The site on this Acetobacteraceae toxin poses a mixed chemical problem. Its helices display nonpolar and aromatic side chains among charged ones, so a binder has to cover greasy surface without stranding charges away from water. The binder here is a 112-residue nanobody, numbered sequentially rather than by an antibody scheme. All structures and outcomes are computer predictions, with binding judged from a modelled interface rather than measured.

Target sequence: MKQLVFSPAAKNDLLNIWDYGADNFGEDAADRYHDEIMDIMERVAAGVYQGRDASHIRAGYLKYNLRREVAFYRESDDRIEVIRILGGAMDHARHL

Starting nanobody: EVQLVESGGGLVQAGGSLRLSCVASGIDVVLSRMAWYRQPPGNERDWVATIKLRKLNYADSVKGRFTVSRDNAKNTLYLQMNSLEPEDTATYYCWDEDHPIWGQGTLVTVSS

Backbone model:
């Protein structure tokens, strides 16, 4: 199982996602979605879920689609590093 | 390997302020359920505050005087302590509730 690591920018993305959920659906819903995202990324780190190649956006990147966002990450021998978690409708190349 | 290093303690007069720091490694202070505890001399450790994501909870004895914050880039948890009272004298510890490891603590002494 690879170590799951989040960049400072990805941590801010997670906080903003929580804020949006809390503002629109309540704190319990925001907490549940946060836990869902973390579970998904842990499964990616365990090799249970596989991301898709995103090298056309940024060389060496992988992506995994979440409910409303896309997680962009890099994979090394010992870790999965989540770089950003961006809204699905965003111009991802501009924000990576 | 989880490691928590508290700092910023010292001697301060009643009414004064201090900011404590907890530098973490092996865990993420933003994503973990983090807490501050304090141990007054000769007493058990008491809960002070908890933070996870945006949710903050404080012990009644410190509400309005203490504020928890984080620096995401430095993986550091802070405790801003204002309007300090002699009964705030204690060794202060940060704590990761998901990986129960104590740091060495930082001593705060509030003189009258």
């Amino acid at each position: 199982m690879k170590q799951l690591v989040f960049s400072p920018a990805a941590k801010n993305d997670l906080l903003n996602i929580w804020d949006y959920g809390a503002d629109n659906f309540g704190e319990d819903a925001a907490d549940r979605y946060h836990d869902e995202i973390m579970d998904i990324m842990e499964r990616v780190a365990a090799g249970v879920y596989q991301g898709r190649d995103a090298s056309h956006i940024r060389a060496g990147y992988l992506k995994y689609n979440l409910r409303r966002e896309v997680a962009f990450y890099r994979e090394s021998d010992d870790r999965i590093e989540v770089i950003r978690i961006l809204g699905g409708a965003m111009d991802h190349a501009r924000h990576l | 390997e989880v490691q928590l290093v508290e700092s910023g303690g010292g001697l301060v007069q009643a009414g004064g302020s201090l900011r404590l720091s907890c530098v973490a490694s092996g865990i993420d202070v933003v994503l973990s359920r983090m807490a501050w505890y304090r141990q007054p001399p000769g007493n058990e450790r008491d809960w002070v505050a908890t933070i996870k994501l945006r949710k903050l909870n404080y012990a009644d004895s410190v509400k309005g005087r203490f504020t928890v914050s984080r620096d995401n880039a430095k993986n550091t948890l802070y405790l801003q302590m204002n309007s300090l009272e002699p009964e705030d004298t204690a060794t202060y510890y940060c704590w990761d509730e998901d990986h129960p490891i104590w740091g060495q603590g930082t001593l705060v002494t509030v003189s009258s």

Initially, the binder's CDR1 loop sets Val30 against target Leu15 and Leu31 against target Phe6 and Leu14, while Asp28 pairs with target Lys11. In CDR2, Leu53 touches target Leu15, Trp18 and His34, and Arg54 and Lys55 pair with target Asp19 and Asp31, respectively. Each mutant is made from, and compared with, the best design so far, the incumbent.

## Mutant 1: positions 31, 53 and 55

Changing leucine 31 to phenylalanine, leucine 53 to methionine and lysine 55 to arginine improves predicted binding. Phe31 keeps target Leu14 and exchanges Phe6 for Lys11 and His34, while Met53 keeps the leucine's partners. Arg55 stays against target Trp18 but pairs with Asp19 and Asp23, and binder Lys52 takes over target Asp31. Broader packing and better charge pairing may both contribute, though no substitution can be credited alone. This becomes the incumbent.

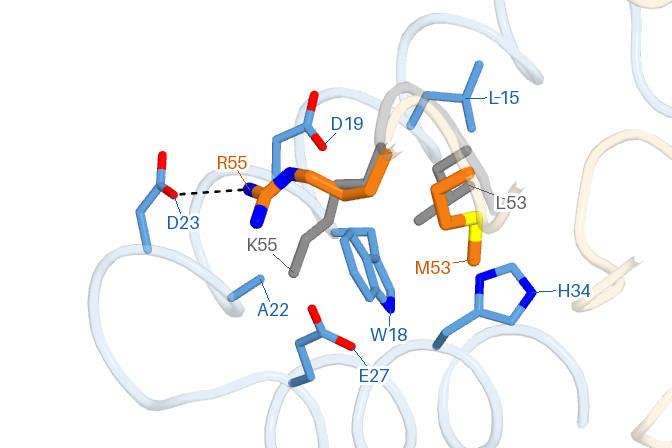
Lysine 55 to arginine and leucine 53 to methionine near target Leu15, Trp18, Asp19 and Asp23, with old side chains gray (overlaid on the new pose), new ones orange and target residues blue. Throughout, dashed lines are the polar contacts of just the one model drawn; the text goes by what most predictions agree on, which may be fewer bonds.

## Mutant 2: position 97

With glutamate 97 to aspartate, in CDR3, predicted binding is essentially unchanged. The side chain shortens but keeps its charge, and neither version makes lasting contact with the target. The incumbent stays.

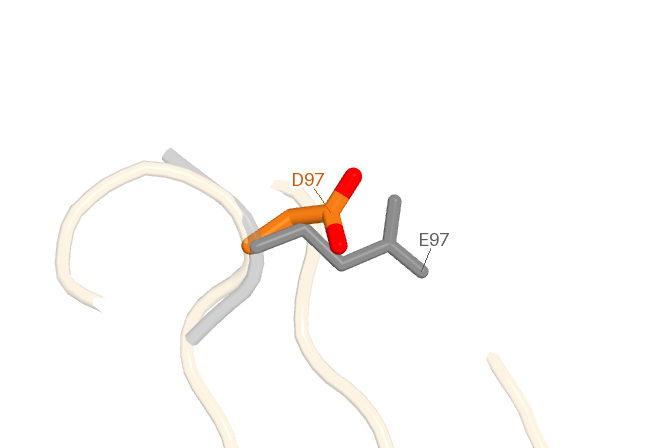
Glutamate 97 to aspartate, with no target residue close enough to draw.

## Mutant 3: positions 54 and 55

Arginine 54 to histidine plus arginine 55 to lysine comes out far behind in the prediction, without a reliable binding pose. In the incumbent, these arginines pair with target Asp19 and Asp23, and Arg54 hydrogen-bonds to target Asn16. Histidine is shorter and mostly neutral, and lysine offers fewer hydrogen-bond donors, so the pair plausibly suits this acidic stretch less well.

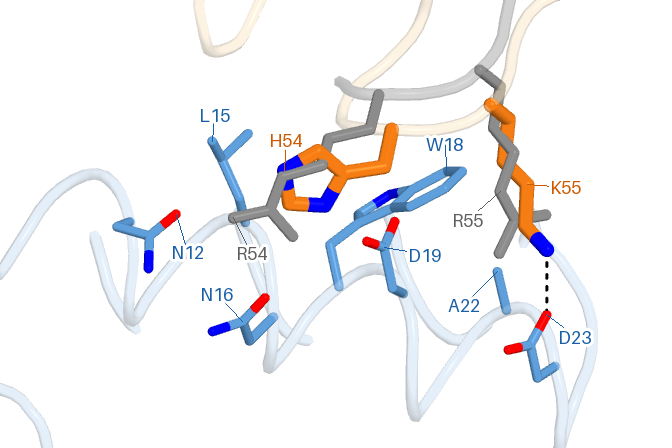
Arginine 54 to histidine and arginine 55 to lysine, with target Asn16, Trp18, Asp19 and Asp23.

## Mutant 4: positions 97 and 98

Glutamate 97 to aspartate returns, now with aspartate 98 to asparagine, and the mutant is superior by the score. Neither position steadily touches the target, although binder Lys52 gains a salt bridge to target Glu27. Since Asp97 alone made little difference, Asn98 is the likelier contributor, perhaps by removing a negative charge from a binder approaching an acidic surface. Both are carried forward.

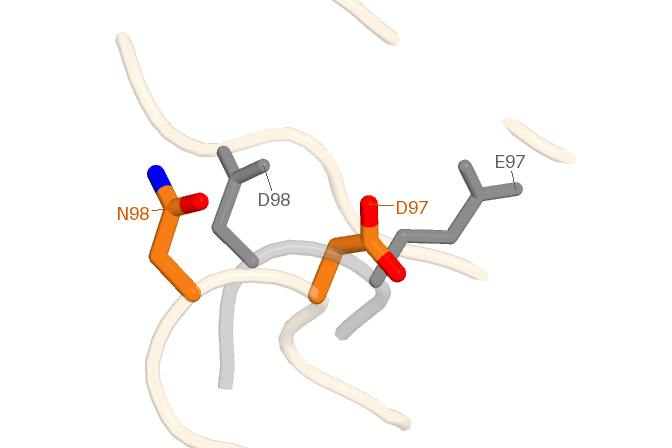
Glutamate 97 to aspartate and aspartate 98 to asparagine, with no target residue in range.

## Mutant 5: positions 29 and 100

Predicted affinity is higher with valine 29 to isoleucine in CDR1 and proline 100 to lysine in CDR3. The contacts do not explain this: neither position engages the target, and binder Lys52 loses its link to target Glu27. Loop shape or added positive charge could be responsible. Both substitutions join the incumbent.

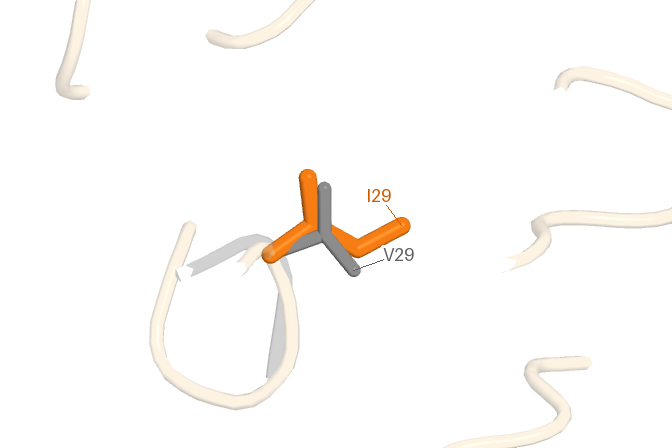
Valine 29 to isoleucine, with no target residue near enough to show.

## Mutant 6: positions 30, 52 and 54

The combination of valine 30 to aspartate, lysine 52 to tyrosine and arginine 54 to asparagine is computed to be strongly unfavorable. Asp30 gives up target Leu15 and pairs with Lys11, which binder Asp28 releases. Tyr52 and Asn54 still reach target Asp31 and Asp19, respectively, but through hydrogen bonds instead of salt bridges. Lost nonpolar contact and lost positive charge probably add up.

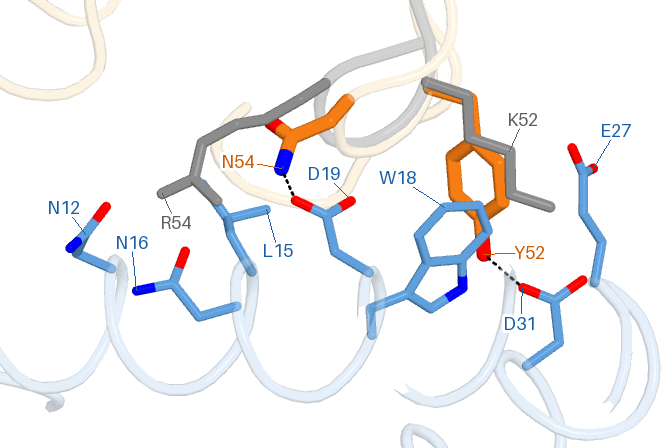
Arginine 54 to asparagine and lysine 52 to tyrosine beside target Trp18, Asp19 and Asp31.

## Mutant 7: positions 31 and 97

Phenylalanine 31 to leucine with aspartate 97 to tyrosine reduces predicted binding. Leu31 retains target Lys11, Leu14 and Leu15 but misses His34, and Tyr97 finds no steady partner. Binder Arg55 lets go of target Asp19, and new salt bridges from binder Arg33 to target Asp31 and Asp35 do not rescue the mutant. The missing aromatic ring at 31 is a reasonable suspect.

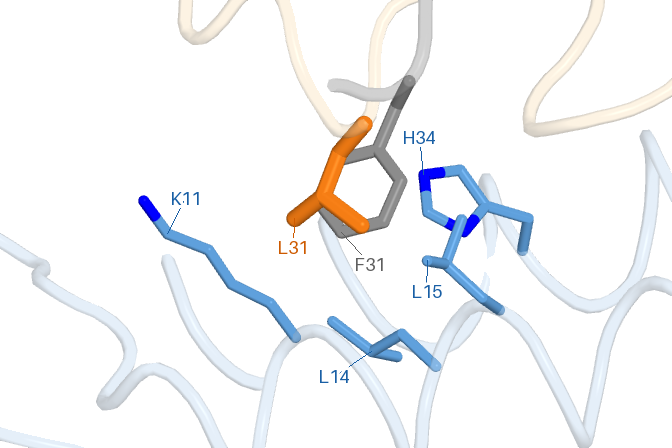
Phenylalanine 31 to leucine among target Lys11, Leu14, Leu15 and His34.

## Mutant 8: position 28

Aspartate 28 to glutamate comes out ahead in the prediction. Both acids pair with target Lys11, and binder Arg55 loses its bridge to target Asp19, so no added contact accounts for the gain. The extra methylene may let the carboxylate meet the lysine more comfortably. Glu28 is kept.

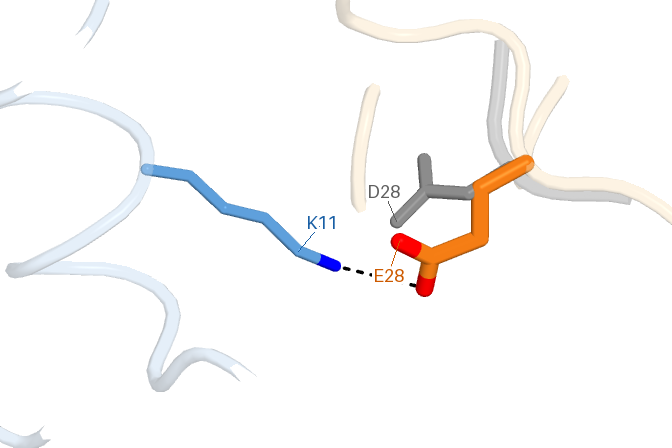
Aspartate 28 to glutamate next to target Lys11.

## Mutant 9: positions 30, 52 and 53

With valine 30 to alanine, lysine 52 to arginine and methionine 53 to glutamine, predicted affinity is much lower, and no convincing pose emerges. The incumbent's Val30 and Met53 both touch target Leu15, and Met53 also meets Trp18 and His34. Shrinking one and making the other polar probably leaves this patch poorly covered, although Arg52 may share the blame.

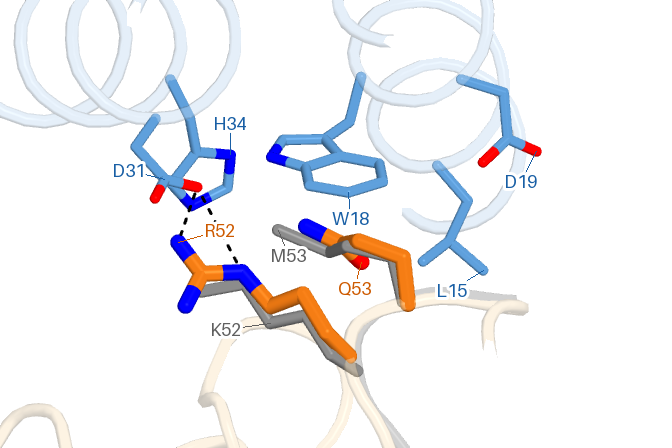
Methionine 53 to glutamine and lysine 52 to arginine, with target Leu15, Trp18, Asp31 and His34.

## Mutant 10: positions 31 and 52

Phenylalanine 31 to tyrosine together with lysine 52 to arginine is far inferior by the score. Arg52 preserves the lysine's contacts with target Trp18 and Asp31. Tyr31, however, holds only target Leu14 and His34, losing Lys11 and Leu15, and binder Val30 also leaves Leu15. This suggests that the hydroxyl is awkward to accommodate, though the substitutions are not tested separately.

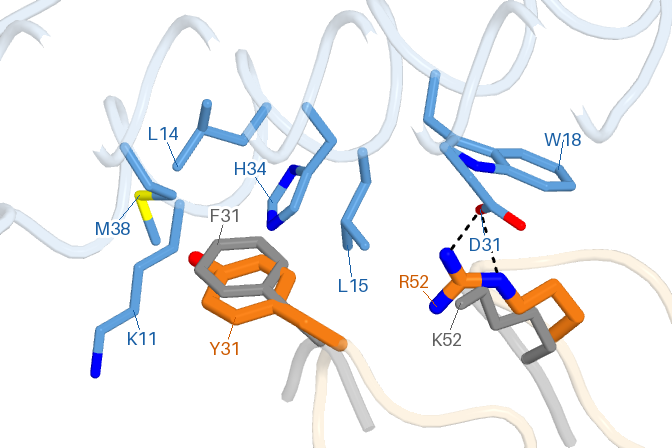
Phenylalanine 31 to tyrosine and lysine 52 to arginine near target Leu14, Trp18, Asp31 and His34.

## Mutant 11: positions 30, 52 and 53

Predicted binding is sharply reduced by valine 30 to threonine, lysine 52 to serine and methionine 53 to tryptophan. Without a dependable pose, the reasons are conjecture. Threonine brings a hydroxyl to the spot beside target Leu15, serine cannot form a salt bridge with target Asp31, and rigid tryptophan may not fit where flexible methionine does.

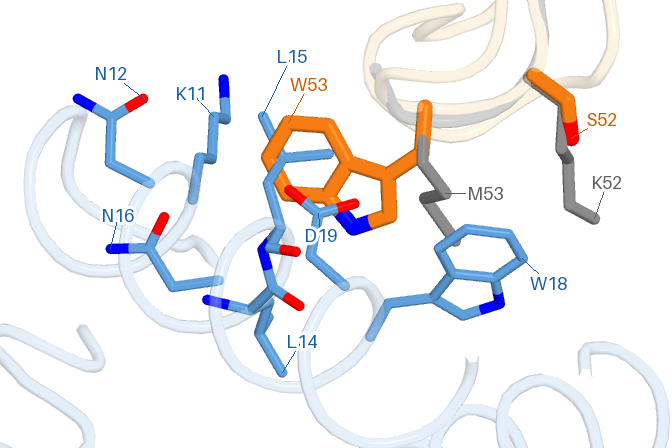
Methionine 53 to tryptophan and lysine 52 to serine, overlaid on the incumbent's pose near target Leu14, Leu15 and Trp18.

## Mutant 12: position 33

Arginine 33 to leucine, in CDR1, finishes about level in the prediction and is not adopted. Neither residue has a persistent target partner. Removing this positive charge costs little, so overall charge alone seems a poor guide.

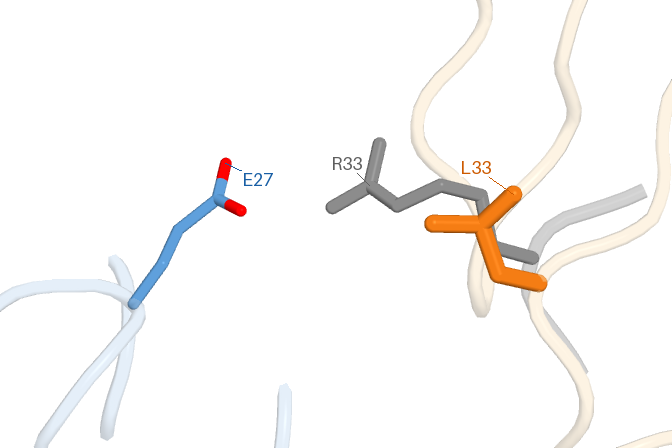
Arginine 33 to leucine, with target Glu27.

## Mutant 13: positions 31 and 53

Phenylalanine 31 to valine and methionine 53 to glutamate are together computed to be highly unfavorable, and the pose becomes uncertain. The incumbent's residues jointly cover target Leu14, Leu15, Trp18 and His34. Valine is probably too small for its share, while glutamate would press a charge against largely nonpolar surface.

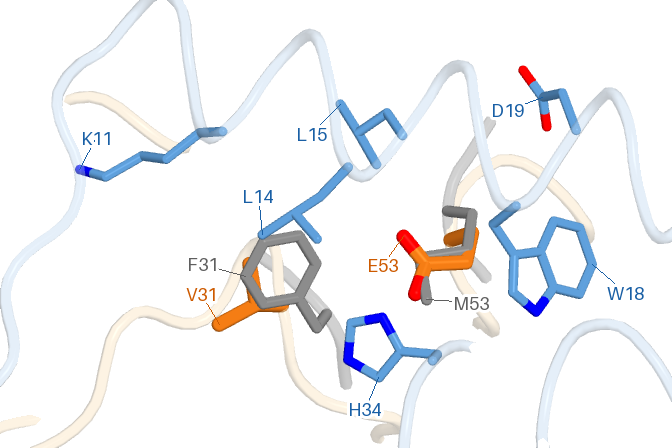
Phenylalanine 31 to valine and methionine 53 to glutamate, with target Leu14, Leu15, Trp18 and His34.

## Mutant 14: positions 29 and 31

Reverting isoleucine 29 to valine and phenylalanine 31 to leucine leaves the mutant far behind in the prediction. Leu31 keeps target Leu14 and His34 but loses Lys11 and Leu15, while position 29 stays out of contact. As in mutant 7, leucine covers only part of the phenylalanine's footprint, and extra salt bridges, here from binder Arg33 and Lys52, fail to compensate.

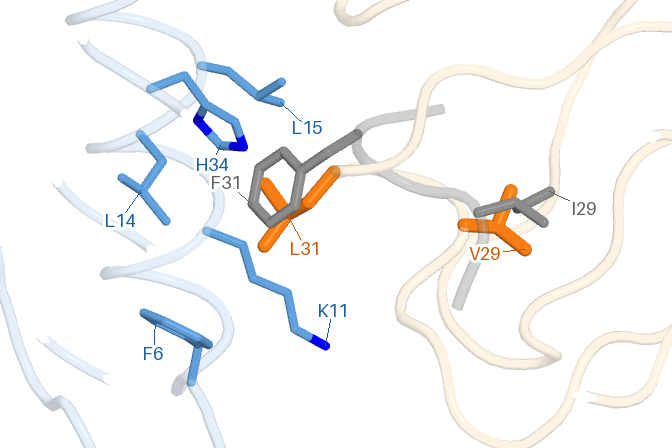
Phenylalanine 31 to leucine and isoleucine 29 to valine, with target Lys11, Leu14, Leu15 and His34.

## Mutant 15: positions 31 and 55

Phenylalanine 31 to alanine with arginine 55 to glutamine gives much lower predicted affinity. The binder shifts: Ala31 touches target Met38 and makes a backbone hydrogen bond with His34, and Glu28 meets target Val5 and Phe6. Gln55 keeps target Trp18 but offers only a hydrogen bond to Glu27, where arginine formed salt bridges with Asp23 and Glu27. Binder Lys52 loses target Trp18 and Asp31, so the disruption spreads beyond the substituted positions.

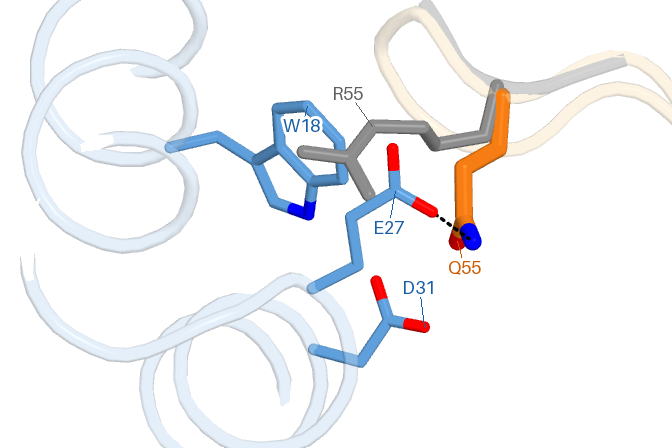
Arginine 55 to glutamine near target Trp18, Glu27 and Asp31, with the old binder overlaid on the new pose.

## Mutant 16: position 31

On its own, phenylalanine 31 to threonine greatly reduces predicted binding. Thr31 abandons target Lys11, Leu14 and Leu15 for Phe6 and Met38, with a backbone hydrogen bond involving His34, and binder Lys52 slips off target Trp18. This isolates position 31, and suggests that a small polar side chain cannot replace the ring's broad contact.

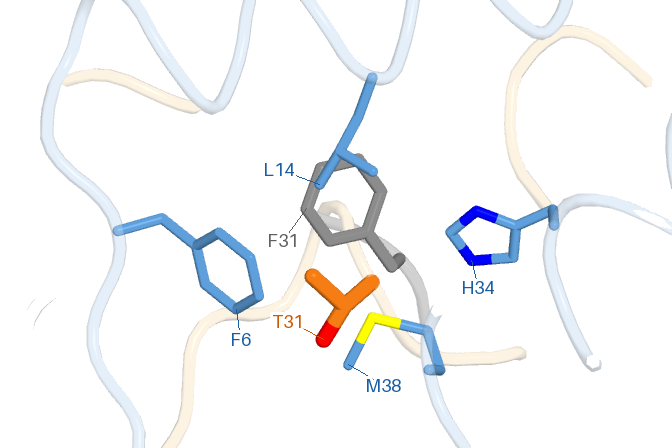
Phenylalanine 31 to threonine near target Phe6, Leu14, His34 and Met38, with the old binder overlaid on the new pose.

## What the target wants

The overall best is mutant 8, which is far superior to the start by the score and has a confidently predicted interface. It carries Glu28, Ile29, Phe31, Met53, Arg55, Asp97, Asn98 and Lys100.

Final nanobody: EVQLVESGGGLVQAGGSLRLSCVASGIEIVFSRMAWYRQPPGNERDWVATIKMRRLNYADSVKGRFTVSRDNAKNTLYLQMNSLEPEDTATYYCWDDNHKIWGQGTLVTVSS

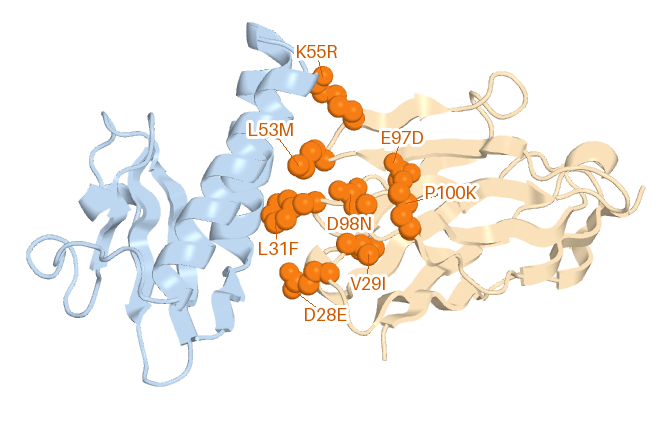
The final complex, with the target pale blue, the binder pale orange and side chains that differ from the start as orange spheres.

The predictions favor a nonpolar center. Binder position 31 does best as phenylalanine, spanning target Lys11, Leu14, Leu15 and His34. Beside it, they favor valine at 30 against target Leu15, and a flexible hydrophobe such as methionine at 53 against target Leu15, Trp18 and His34.

Around that center, they favor complementary charges: binder Glu28 for target Lys11, Lys52 for target Asp31, Arg54 for target Asp19, and Arg55 for target Asp23 and Glu27. Lys52 and Arg55 also lie against target Trp18. Binder positions 33 and 97 tolerate some change, and others outside the interface can still influence the prediction.

The things to avoid are smaller or hydroxyl-bearing residues at 31, polar residues at 30 or 53, and loss of the positive charges in CDR2. Apart from threonine at 31, these warnings rest on combined substitutions, so each is less certain individually.